Scientist: The target is phage regulatory protein CII (CP76) from Pseudoxanthomonas winnipegensis: MNIVDSAHATVHAYPGGSESLAPRLGMSAAVLRSKVNPNNTTHHLSLVEADQLIGLTGDHRMLHDLAQAHGYVLQAMPAEVQDDATVMELVLDLHAANGEFARELHDALADEIITGNEMSELAKDCHGSMHAAVLLLRKLREMSKARSVRHG

The starting binder is: DKEEIEKEIKDLSKYLKIFKAYYKILGDIIKELKKIIDDLISESDDGDSDEEIKLLKRFLKIVKKIKKEFEKAIERLERLIERLEEELQ

The predicted pose of the binder on its target:
Amino acid sequence: MNIVDSAHATVHAYPGGSESLAPRLGMSAAVLRSKVNPNNTTHHLSLVEADQLIGLTGDHRMLHDLAQAHGYVLQAMPAEVQDDATVMELVLDLHAANGEFARELHDALADEIITGNEMSELAKDCHGSMHAAVLLLRKLREMSKARSVRHG
Amino acid sequence: DKEEIEKEIKDLSKYLKIFKAYYKILGDIIKELKKIIDDLISESDDGDSDEEIKLLKRFLKIVKKIKKEFEKAIERLERLIERLEEELQ
């Protein structure tokens, strides 16, 4: 999937679509639709416009798709959780996130037919589970590092 | 028909890479939990860390279970991709 497809999906999924988003970007809805149309060769979404679109929608699929295309997997910065979260809280968060993902994946694979919508939802849930796992891993590494200092 | 199958394989393969990245992170969590538990056991003088060790061992069991179930799901996804590849031939 190319980045223009991700931008099109972002605009389409937003409540009110291009009609709602375009004024906030300083353009007409027709222009926005042209800029995120994968088949359009004369209108393009600028980097600044893409940044504004992400900020206005809170939809990070453009970031995730761009990173994956370049061999990276993105993780959100865990500002609040890193300071106060206990290992117990992070394990429980991981368990909750993974339970929903694992059941959905198992059910989706049971009949050997997976729709595009089902797979998109599974990927979203997998990223959520991965986020929880990264937070837990970082906490454990901090604990490991702190204990090494005490022993050294 | 052939093009549809090729697109499905490509899409599923992208998701498989994401799932494998998650699987690796789960493995790293298990490694760190084991290290912390081992360190706590070796430094415990009179069992004053026993409750913490028990709690961390419970967390380790939870993560191991998650990893094992996800491994099964990955294997099923790999088998689906393999069957789709056979249909192209």

Every structure and binding effect here is a computer prediction, not a measurement.

The first design makes I36F, L40R and R83H in the binder. I36 touches target L140, M143 and S144, L40 touches R147, and R83 pairs with E112.

Colleague: It ranks far worse. F36 trades S144 for V87, H83 loses the salt bridge, and R40 sits near the target's equally positive R147. Repulsion and the lost pairing may both contribute.

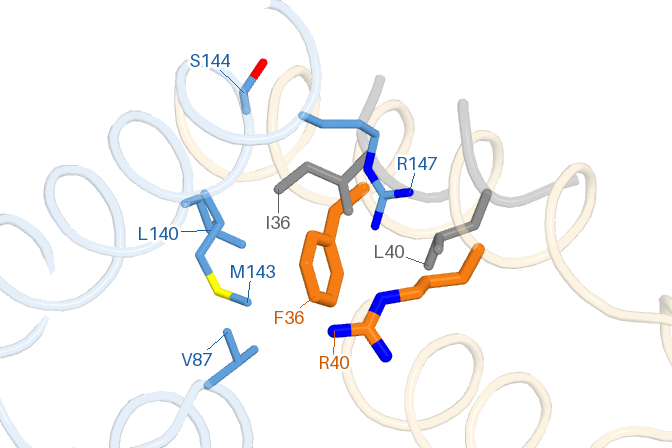
I36F and L40R near target L140, M143 and R147, with old side chains gray, new ones orange and target residues blue. The close-ups each come from a single predicted structure, whose polar contacts are dashed; only those that persist from model to model count as bonds in the text.

Scientist: What about Y22F with D39E? Y22 lies among target L94, F101, C126 and M130 and hydrogen-bonds to N98; D39 grazes R147.

Colleague: That is a predicted loss. E39 gains a salt bridge to R147, but F22 lacks the hydroxyl that bonds to N98, which may matter more.

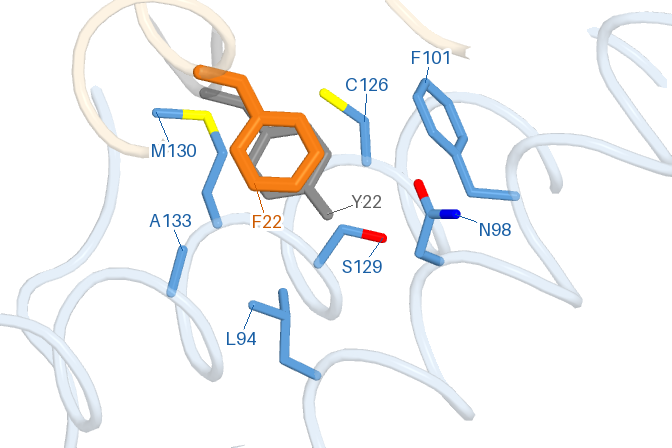
Y22F with target N98, F101 and M130.

Scientist: Next come E32Q, R76S and L80S. E32 pairs with target R141 and bonds to S144, R76 bonds to H106 and the L109 backbone, and L80 brushes I114.

Colleague: The predicted loss is large. Those polar links vanish, S80 has no steady partner, and binder Y22 loses its bond to N98. The blame cannot be divided.

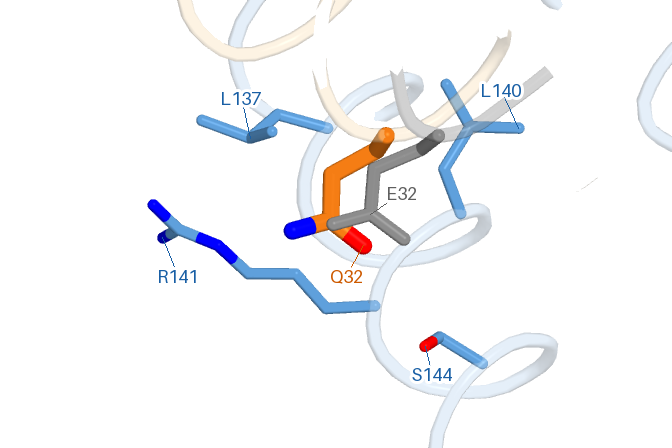
E32Q with target R141 and S144.

Scientist: And I62W with R76V? I62 rests on target V91 and H95, while R76 bonds to H106 and L109.

Colleague: This ranks much worse. V76 keeps only packing against L109. W62 shifts from V91 to L94, which binder Y22 and I66 lose, so its bulk may crowd them.

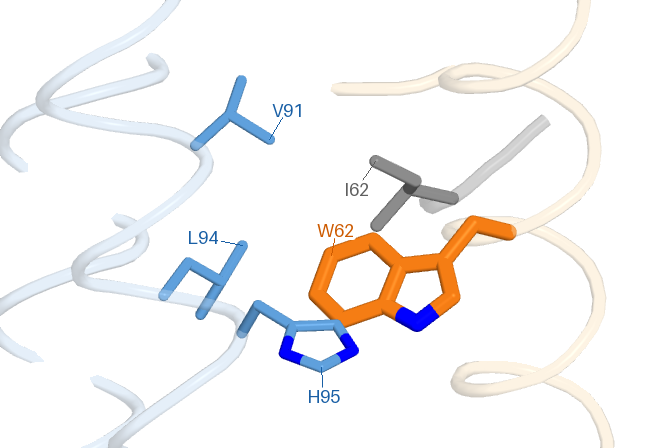
I62W with target V91, L94 and H95.

Scientist: Take Y15W and F59Y. Y15 contacts target M119 and A123; F59 covers V87, M88 and V91.

Colleague: The ranking holds about level. Y59 keeps the same partners, and W15 reaches C126 as binder I18 loses it, perhaps an even exchange.

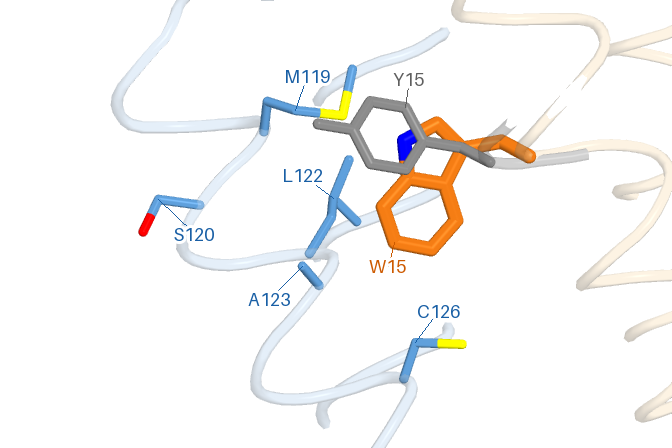
Y15W with target M119, A123 and C126.

Scientist: What do D39S and I66M do? D39 skims target R147, and I66 meets L94, H95 and N98.

Colleague: They give a predicted gain and become the baseline. S39 hydrogen-bonds to R147, while flexible M66 may fit the same neighbours more comfortably. Either could be responsible.

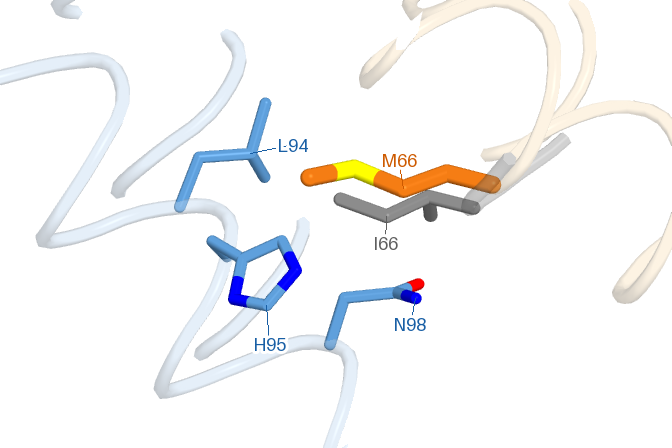
I66M with target L94, H95 and N98.

Scientist: Now I18L, D28N and E43M. I18 touches target C126, D28 pairs with R141, and E43 binds R147 and H151.

Colleague: There is little change, so the baseline stays. L18 adds A123, H127 and M130, possibly offsetting the salt bridges that N28 and M43 give up.

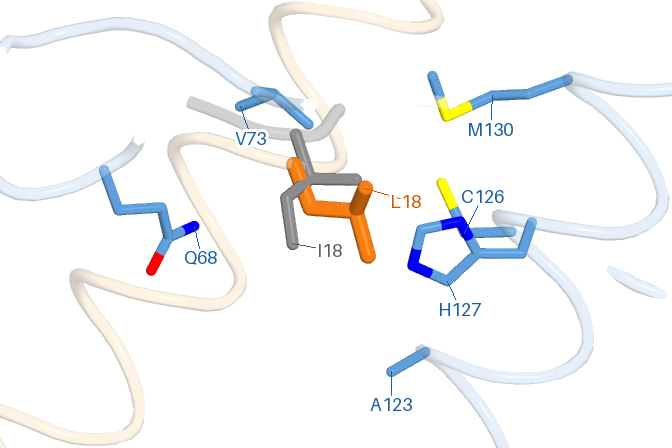
I18L with target C126, H127 and M130.

Scientist: How about A21P, L26D and R76K? A21 touches target V73, L26 grazes L94, and R76 bonds to the L109 backbone.

Colleague: It ranks far worse, with no reliable binding arrangement. Proline could disrupt the first helix, and aspartate puts charge beside a greasy surface. Lysine's part is unclear.

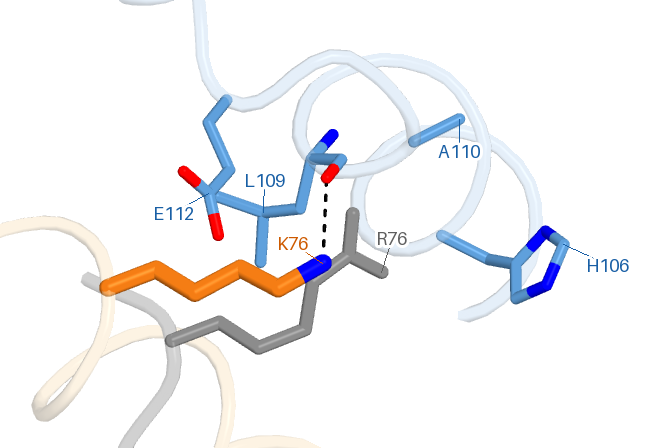
R76K with target H106 and L109.

Scientist: Then F19N, I36R and L40F. F19 contacts target F101, M119 and C126, I36 lies against L140, M143 and S144, and L40 against R147.

Colleague: A large predicted loss follows, and the binder's placement is uncertain. Putting polar or charged groups at largely hydrophobic sites 19 and 36 is a plausible cause.

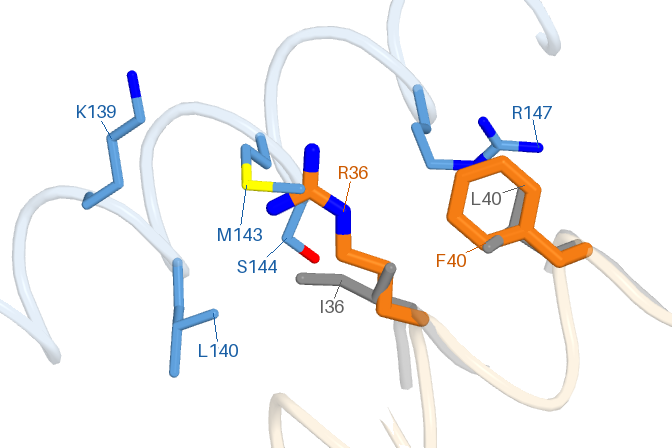
I36R and L40F laid onto the earlier design's pose, near target L140, M143 and R147.

Scientist: What of D28F, E43Y and I62H? D28 and E43 pair with target R141 and R147, and I62 touches H95.

Colleague: The design ranks much worse and has no trustworthy pose. Losing those acids was tolerated earlier, so I suspect the bulky rings or the more polar H62.

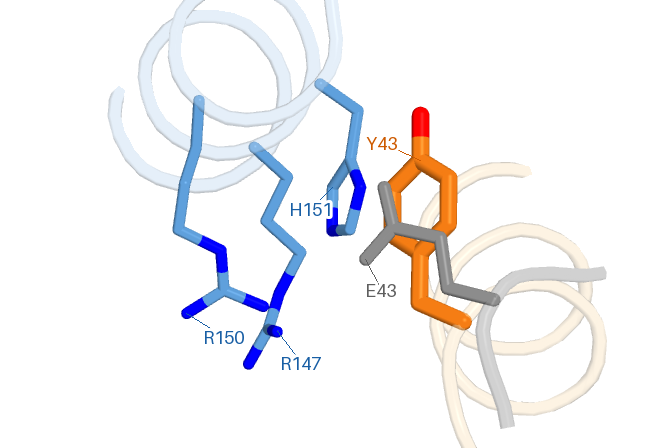
E43Y with target R147 and H151.

Scientist: Consider I25L and L56F. I25 sits on target M130 and A133; L56, on the second helix, has no stable target contact.

Colleague: This ranks better and is the new baseline. L25 adds V134, and F56 reaches V87 and M143. Broader hydrophobic coverage probably helps, though neither edit is isolated.

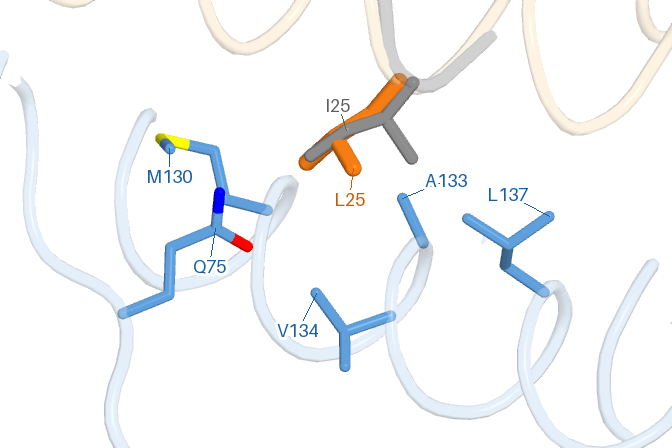
I25L with target M130, A133 and V134.

Scientist: And L33I with A73G? L33 touches target L140, and A73 touches L105.

Colleague: It is roughly a tie, and neither is kept. I33 retains L140, while G73 only brushes L105 and L109, suggesting alanine's methyl contributes little.

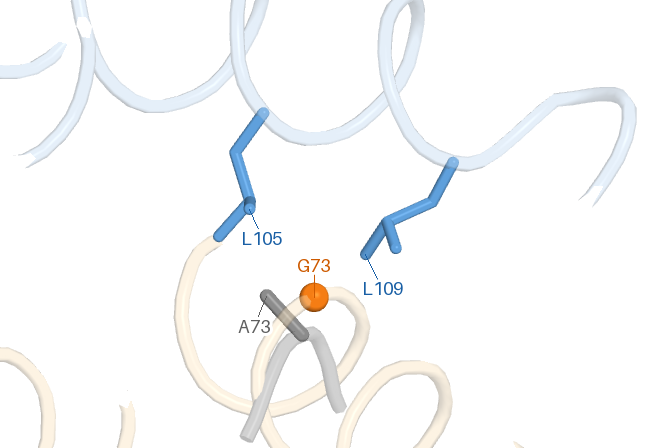
A73G with target L105 and L109.

Scientist: Suppose Y22F comes with F59H. Y22 bonds to target N98, and F59 covers V87, M88 and V91.

Colleague: That ranks worse. F22 loses the N98 bond and C126, and the more polar H59 loses V87. Both designs with Y22F decline, which suggests the hydroxyl matters, though each has another edit.

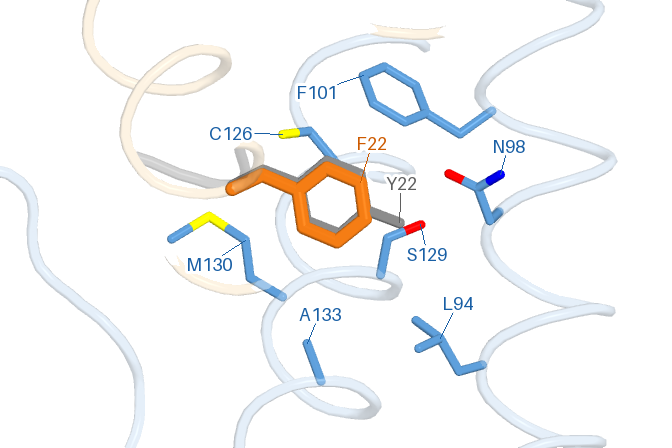
Y22F with target N98, C126 and S129.

Scientist: Next are F19L and D28T. F19 meets target F101, L105 and C126; D28 now just rests on L137.

Colleague: The prediction hardly moves, leaving the baseline in place. L19 keeps F101 and L105, and T28 keeps L137. A smaller hydrophobic residue apparently suffices at 19.

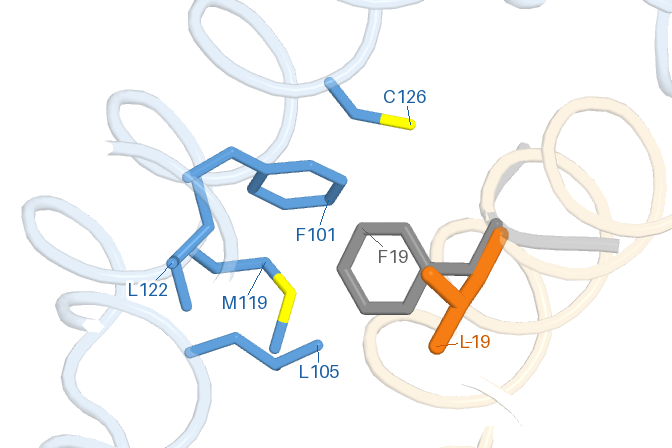
F19L with target F101, L105 and C126.

Scientist: What about F70Q and R76L? F70 lies on target F101 and L105, and R76 bonds to the L109 backbone.

Colleague: They rank about even and are not adopted. Q70 scarcely reaches F101, and L76 touches L109 without the bond. The contacts don't explain this tolerance, but arginine seems dispensable here.

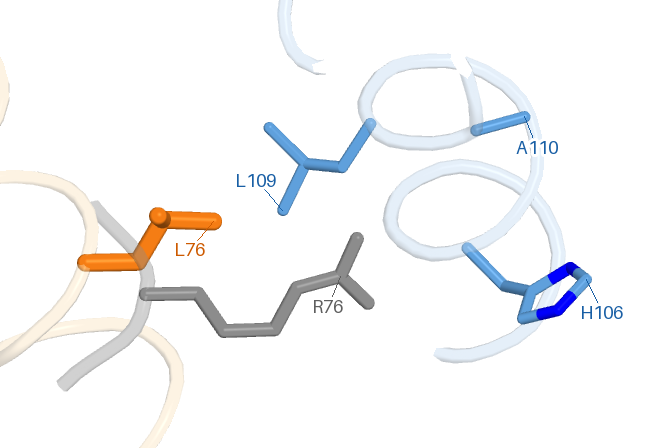
R76L with target H106 and L109.

Scientist: Now Y15L, E32A and A73G. Y15 touches target M119 and A123, E32 pairs with R141 beside L137 and L140, and A73 touches L105.

Colleague: A predicted gain makes this the baseline. L15 contacts L122 and A123, while binder D11 and L12 pick up M119 and I114. A32 keeps only L140, and G73 grazes L105. Leucine may let the helix settle closer, but the edits share the credit.

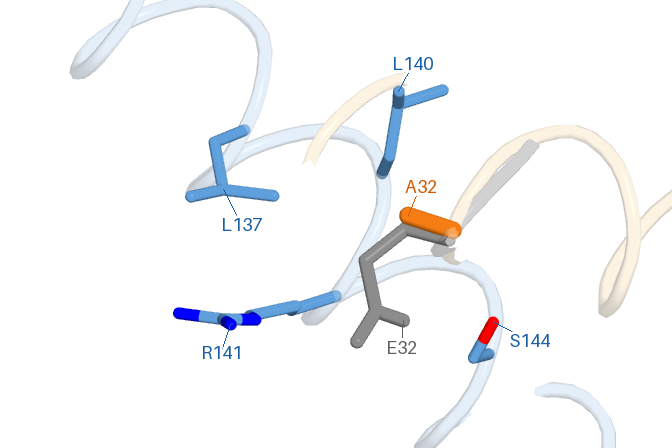
E32A with target L140 and R141.

Scientist: And K17M with F59Y? K17 brushes target Q68 and V73; F59 covers V87, M88 and V91.

Colleague: The result is a predicted loss. M17 rests against Q68, G71 and V73, and Y59 keeps its partners, so the contacts offer no explanation. F59Y appeared in a level design earlier, so it isn't clearly at fault.

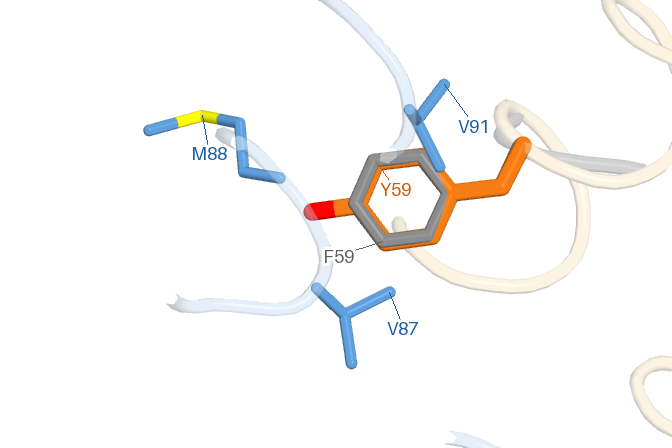
F59Y with target V87, M88 and V91.

Scientist: Which design is best overall?

Colleague: The one carrying Y15L, I25L, E32A, D39S, L56F, I66M and A73G. It ranks far better than the start, with a confidently predicted interface: DKEEIEKEIKDLSKLLKIFKAYYKLLGDIIKALKKIIDSLISESDDGDSDEEIKLFKRFLKIVKKMKKEFEKGIERLERLIERLEEELQ

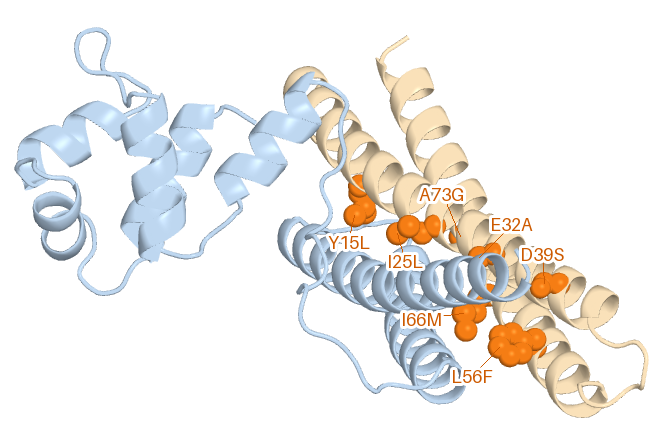
The final complex, with the target pale blue, the binder pale orange and side chains that differ from the start as orange spheres.

Scientist: So what does this target want from a binder?

Colleague: The predictions favor two helices presenting a long hydrophobic face. On the first, binder L15 meets target L122, phenylalanine or leucine at 19 meets F101 and L105, and L25, I29, L33 and I36 follow the stretch from M130 to L140. On the second, F56, F59, I62 and M66 cover the target from V87 to N98.

Among polar contacts, they favor tyrosine at 22 for its bond to target N98, and serine at 39 beside R147. Salt bridges from binder positions 28, 32 and 43 look negotiable.

They disfavor designs with proline or aspartate at 21 and 26, asparagine at 19, bulky replacements at 36 and 62, or positive charge facing target R147. Those edits all came in combinations, so each warning is an inference.